Let's begin with a 64-residue minibinder and how it sits on its target, a ROK family glucokinase from Hyphomicrobiales. Every structure and binding effect here is computed, and none has been measured.

Here is the target: MQPEAPPLAIAAAVDFGGTKLAIGFVDEAGRVLASTRFATPDGGPAEVARAAADELATIAARLGLDLLSLAGVGATVPGLADTENGVLRFAPTQGWRDVPFAQMLSDAVGLPAFIANDVNACALAEQRFGVAKGCANFLWVTVSTGIGGALVLNGRLFEGPRALAGEIGHMAVAIPGPPCGCGRDGCLQAVASGTAILKAAIKSGLEVSSGRDVFDKALAGDTRAVEIVDSVHVHIGRALSHAANLLDLDMIVIGGGVAESLDTRRLQREVLAHAITLPEHAPPVLRTTLRAEAALIGAGLLVFSKQRREAI

And here is the starting design: MGEDDIEKYGINPNLAPFVRPFLRNPDKTVELEREFDDEDLEDYVVVTVREPGQPPLRLSQPVD

The binder's third strand lies along a target strand, with R58 and S60 making backbone hydrogen bonds to target T36 and S35. Binder F18, L57 and L59 rest against a target helix at L63, R62 and I59. Elsewhere, binder E39, in a loop, hydrogen bonds to target G18, T19 and K20, while L41, on the second strand, lies against target S144, T145 and G257. Binder D37, D43 and E51 form salt bridges with target R37, R212 and R62. Each step alters the best design so far, which we call the parent sequence.

## Step 1: F36Y, E39D, L41W

All told, the F36Y, E39D, L41W variant is predicted to bind about as well as the parent sequence. The tryptophan reaches a pocket lined by target G211, R212, F215 and V258. However, the shorter D39 loses the glutamate's hydrogen bonds, and Y36, on the first strand, leaves target S210. Gains and losses may cancel, and we keep the parent.

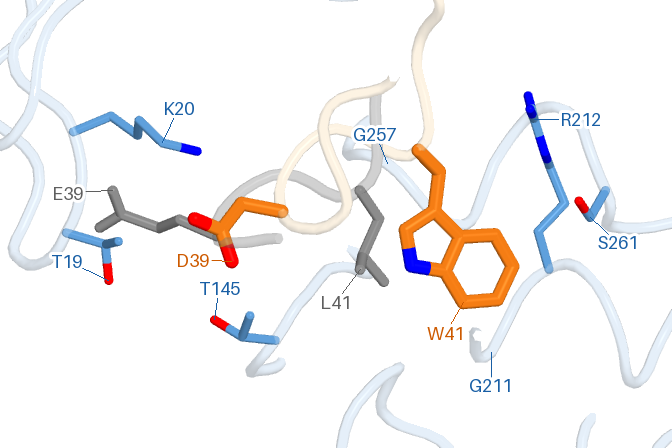
L41W and E39D near target T19, K20, R212 and G257, with old side chains gray, new ones orange and target residues blue. Here and below, any dashes link polar atoms that lie close in one sampled model; the text counts only contacts that most of the models share.

## Step 2: N14Q, F36W, L41V

As far as predicted binding goes, N14Q, F36W and L41V together are strongly detrimental. In a binder loop, Q14 loses the hydrogen bond to target V32. The smaller V41 exchanges target T145 for V258 and loses a backbone hydrogen bond to R212. W36 keeps the phenylalanine's partners, so the lost bonds are plausible causes, though neither is isolated.

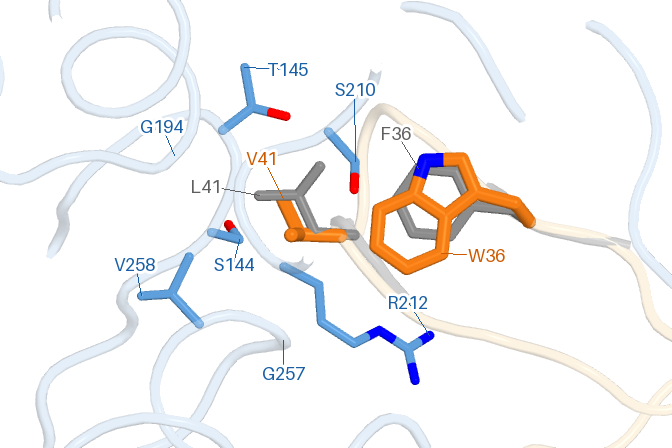
L41V and F36W beside target S144, T145, S210, R212 and V258.

## Step 3: N12L, Y44D, L59M, D64E

Under N12L, Y44D, L59M and D64E, the interface is predicted to become much weaker. The variant cannot be placed reliably, so we have only the old contacts. Binder Y44 leans on target R37 and L59 on target I59, while N12 and D64 are peripheral. Removing the aromatic ring or reshaping the leucine contact could be costly.

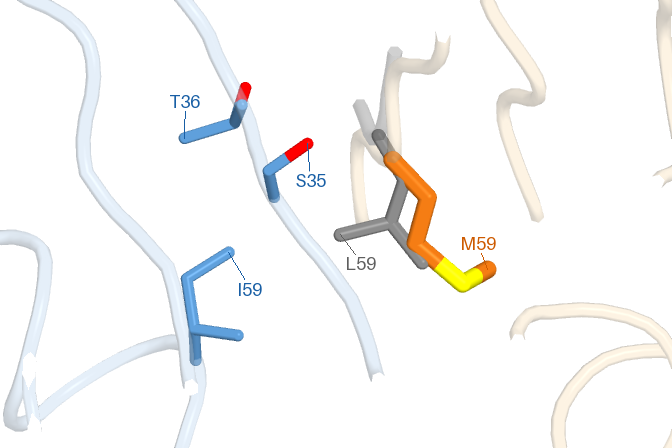
L59M, with the variant laid onto the earlier pose, near target S35, T36 and I59.

## Step 4: D38P, E39T, L41K, L59M

Bearing D38P, E39T, L41K and L59M, the binder is expected to bind far less strongly. Again, no dependable arrangement emerges. Proline may distort the loop that presents E39 to target T19, threonine has less reach than glutamate, and lysine would bring positive charge near target R212. These remain chemical guesses.

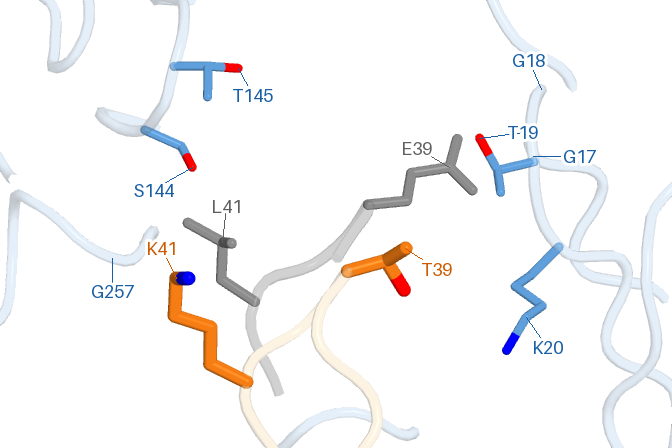
E39T and L41K with target G17, T19, K20, T145 and G257.

## Step 5: D40N, L41V, D64Q

Given D40N, L41V and D64Q, we expect binding to fall short of the parent sequence. N40 preserves the backbone hydrogen bond to target G257, and terminal Q64 loses only a glancing contact. V41 again trades target T145 for V258, this time keeping the R212 bond. Both valine variants fare poorly, suggesting that it fills this site inadequately.

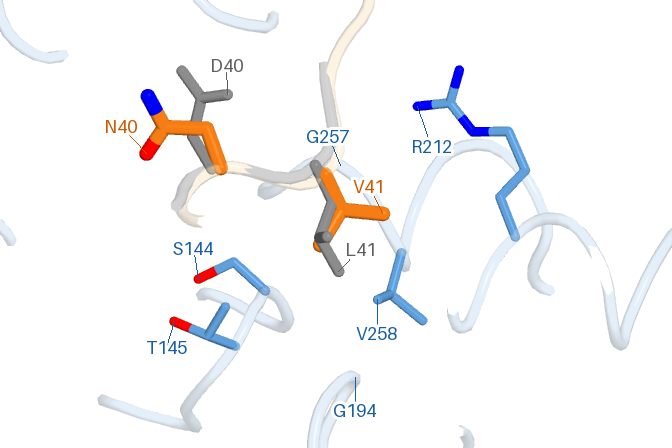
L41V and D40N near target T145, R212, G257 and V258.

## Step 6: E39W, D43L, R58N

For E39W, D43L and R58N, predicted affinity declines from the parent sequence. W39 still touches target G17 and T19 but loses the glutamate's hydrogen bonds. Uncharged L43 gives up the salt bridge to target R212, while N58 retains the backbone bond to target T36. Hydrophobic side chains seem poor replacements for these acids.

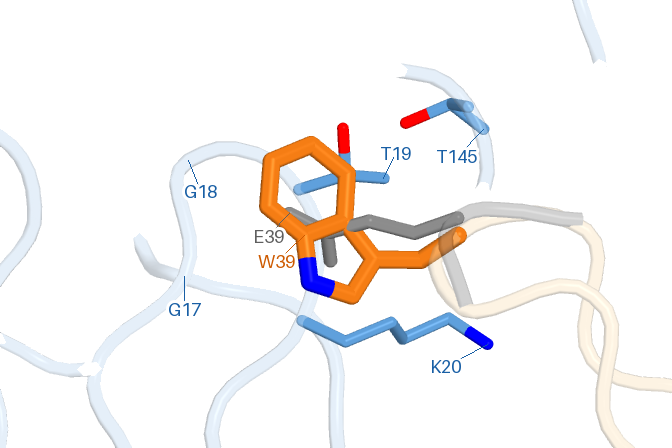
E39W beside target G17, G18, T19, K20 and T145.

## Step 7: F18W, F36W, P55E, R58Q

All told, the F18W, F36W, P55E, R58Q variant binds more weakly in the prediction. On the binder's second helix, W18 adds target L33 and L65 to its L63 contact, and the other substituted positions keep their partners. Elsewhere, binder N14 and E39 lose hydrogen bonds to target V32 and T145, while new polar contacts form with target R37. This mixed picture does not clearly explain the decline.

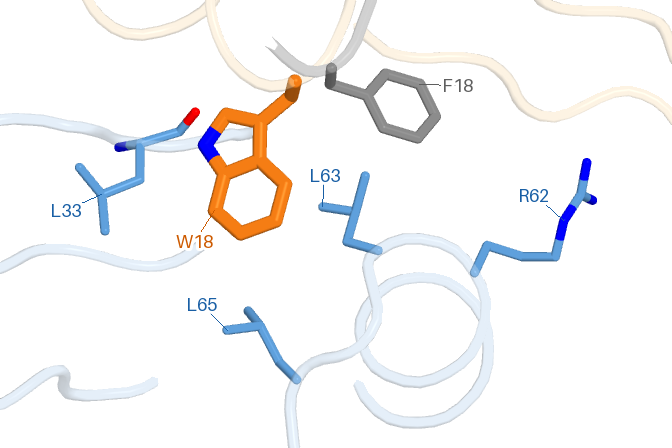
F18W among target L33, R62, L63 and L65.

## Step 8: N14V, V49W, D64E

As far as computed binding goes, N14V, V49W and D64E are about neutral. V14 keeps target L33 but loses R31 and the V32 hydrogen bond. Binder N12 and L15 settle against target L33, perhaps compensating, while W49 and E64 stay at the fringe. The starting design remains our parent sequence.

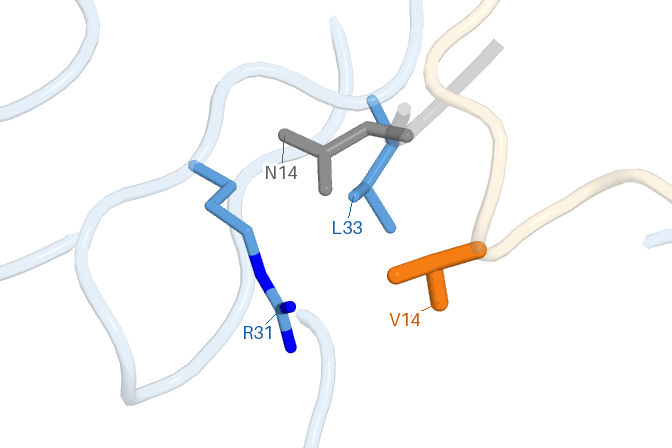
N14V near target R31 and L33, with the old binder laid onto the new pose.

## Step 9: Y44W, S60V, D64N

Under Y44W, S60V and D64N, the modelled interface becomes stronger. On the second strand, W44 keeps target R37 and extends its larger ring to A292. V60 retains the strand pairing and adds packing against target S35, T36 and R37, which suits valine's preference for strands. N64 remains marginal. Better packing around target R37 is a likely explanation, and all three substitutions enter the parent sequence.

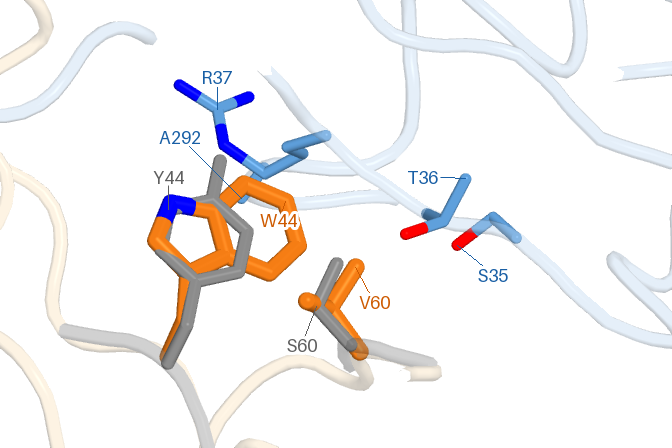
S60V and Y44W against target S35, T36, R37 and A292.

## Step 10: E39M, L41F, R58Q, L59V

Bearing E39M, L41F, R58Q and L59V, the binder is predicted to bind much less strongly. F41 reaches further, to target G194, L198 and G211, but M39 loses target T19. Q58 keeps its backbone bond, while the shorter V59 leaves target I59 for S35. Whatever the ring offers, the accompanying losses apparently outweigh it.

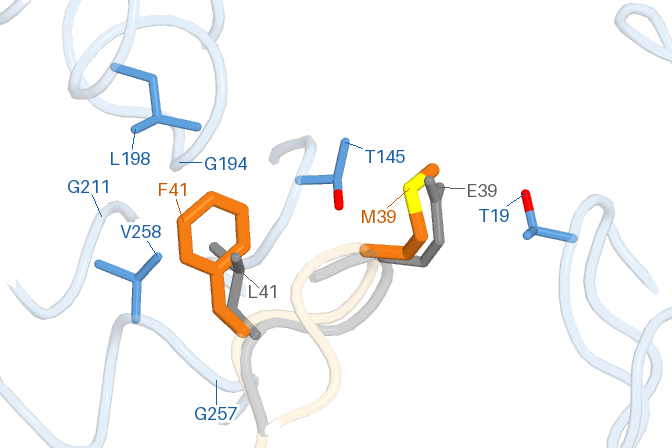
L41F and E39M with target T19, T145, G194, L198 and G211.

## Step 11: N14D, L15V, V49A

Given N14D, L15V and V49A, the variant is expected to trail the parent sequence in binding. D14 loses the hydrogen bond to target V32, and V15, on the second helix, withdraws from target A34. Position 49 hardly meets the target either way, but binder L59 loses target I59. The smaller side chains may loosen this hydrophobic face.

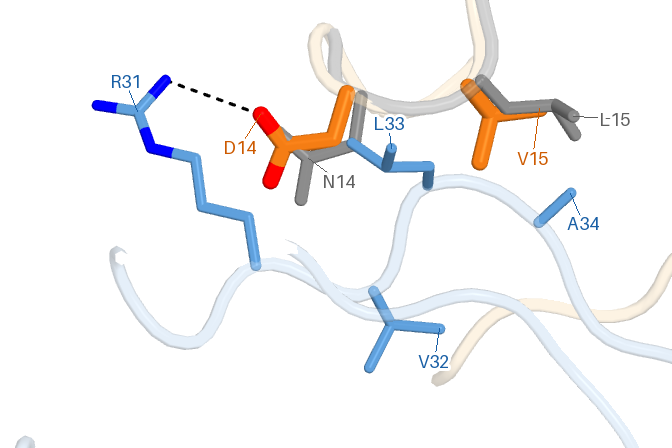
N14D and L15V beside target R31, V32, L33 and A34.

## Step 12: D38E, E39A, L57V

For D38E, E39A and L57V, predicted affinity shows no real departure from the parent sequence, which we keep. E38 only grazes target T145, as the aspartate does. A39 touches target T19 without hydrogen bonding, and V57 adds target I59 to its R62 contact. Either the glutamate's bonds are dispensable here, or the added packing offsets their loss.

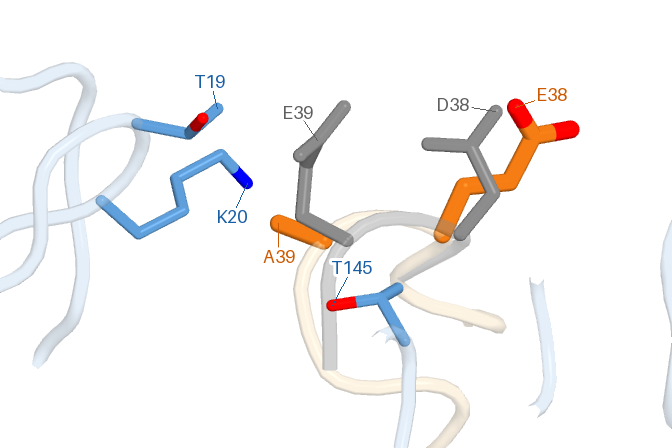
E39A and D38E near target T19, K20 and T145.

## Step 13: F22H, L57Q, V63A

All told, the F22H, L57Q, V63A variant is computed to bind far more weakly. H22 and A63 lose only faint contacts. Q57 puts a polar amide against target I59 and R62, and binder E51 loses its salt bridge to that arginine. This helix may prefer a nonpolar partner, although replacing F22 could also disturb the binder's own packing.

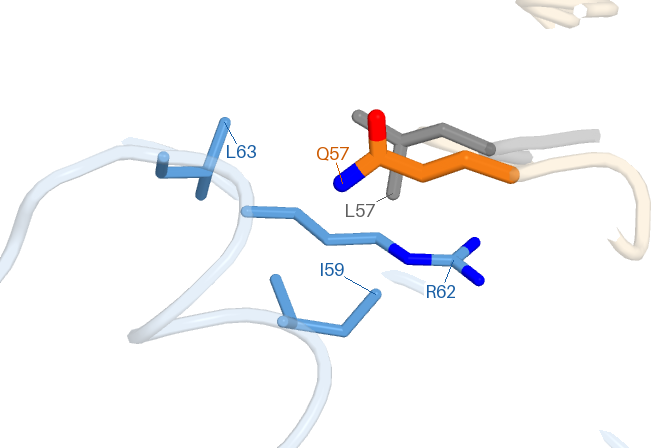
L57Q against target I59, R62 and L63.

## Step 14: F36Y, E39D, L41W

As far as predicted binding goes, F36Y, E39D and L41W are beneficial, and all three join the parent sequence. W41 leaves target S144 and T145 to spread across G194, I197, G211, R212, F215 and V258, keeping G257. Glycines leave room for a broad ring, and hydrophobic neighbours can bury it. Y36 keeps target R212, and D39 keeps the backbone bond to target T145 but loses T19.

These same substitutions are neutral in step 1, so the background matters. Here E39 has fewer bonds to lose and the tryptophan reaches target I197, which may tip the balance.

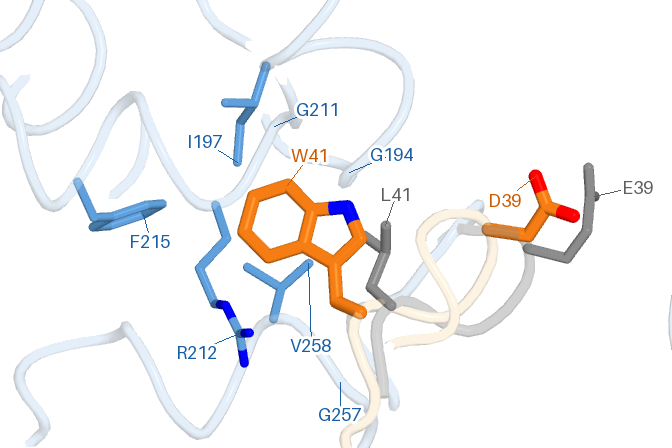
L41W and E39D with target G194, I197, R212, F215 and V258.

## Step 15: N14G, P21A, L23I, D38E

Under N14G, P21A, L23I and D38E, the interface is expected to strengthen. The longer E38 stays against target S210 and adds a hydrogen bond to the G211 backbone. Binder E42 exchanges target G257 for a salt bridge with R291. G14 largely releases target R31 and V32, while A21 and I23, in the second helix, could act only indirectly. D38E also appears in the neutral step 12, so it cannot take sole credit. We carry all four forward.

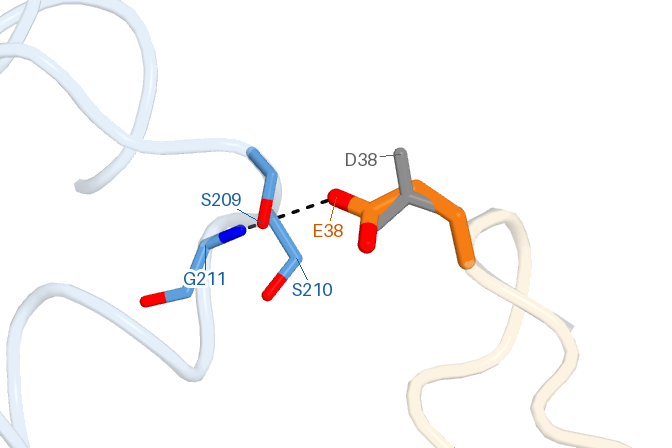
D38E beside target S209, S210 and G211.

## Step 16: E38F, D40R, P56I, L57F

Bearing E38F, D40R, P56I and L57F, the binder is predicted to bind less strongly. F38 loses the hydrogen bond to target G211, and R40 replaces a salt bridge to target R37 with a nearby like charge. I56 makes no lasting contact. F57 covers more of the target helix, but binder E42 and E51 lose their salt bridges. The electrostatic costs probably dominate.

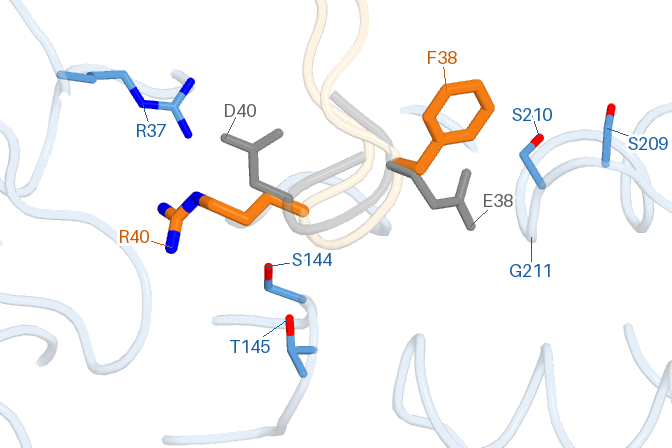
D40R and E38F near target R37, T145, S210 and G211.

## What this target wants

The best design combines steps 9, 14 and 15. Its interface is confidently modelled, and it is predicted to bind far better than the start.

Here is its sequence: MGEDDIEKYGINPGLAPFVRAFIRNPDKTVELEREYDEDDWEDWVVVTVREPGQPPLRLVQPVN

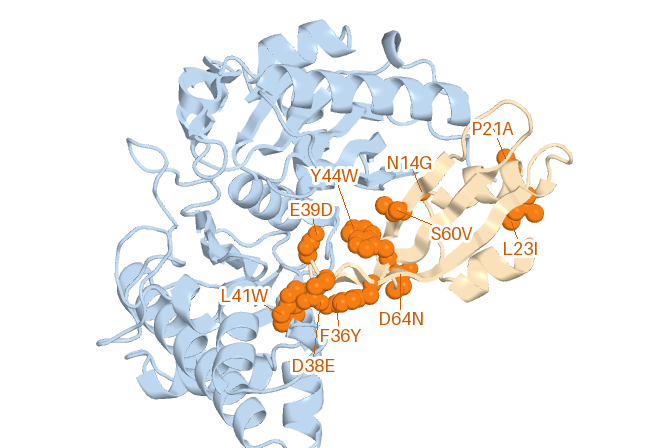
The whole final complex, with the target pale blue, the binder pale orange and side chains that differ from the start as orange spheres.

The predictions favor a binder whose backbone at 58 and 60 pairs with target T36 and S35, with valine at 60 and tryptophan at 44 covering target R37. They favor tryptophan at 41 in the pocket around target I197, F215 and V258, although its benefit depends on the surrounding sequence. Hydrophobic binder residues at 15, 18, 22, 57 and 59 cover target L33, A34 and the helix bearing I59 and L63.

They also favor acids facing the target's basic residues. Binder D37, D39 and D40 engage target K20 and R37 between them, while binder E42, D43 and E51 meet target R291, R212 and R62. Binder E38 reaches the backbone of target G211.

The predictions argue against positive charge at binder 40 or 41, valine at 41, a polar side chain at 57, and replacing L59, which accompanies a large decline each time. Because every step changes several residues, these preferences are inferences from combinations.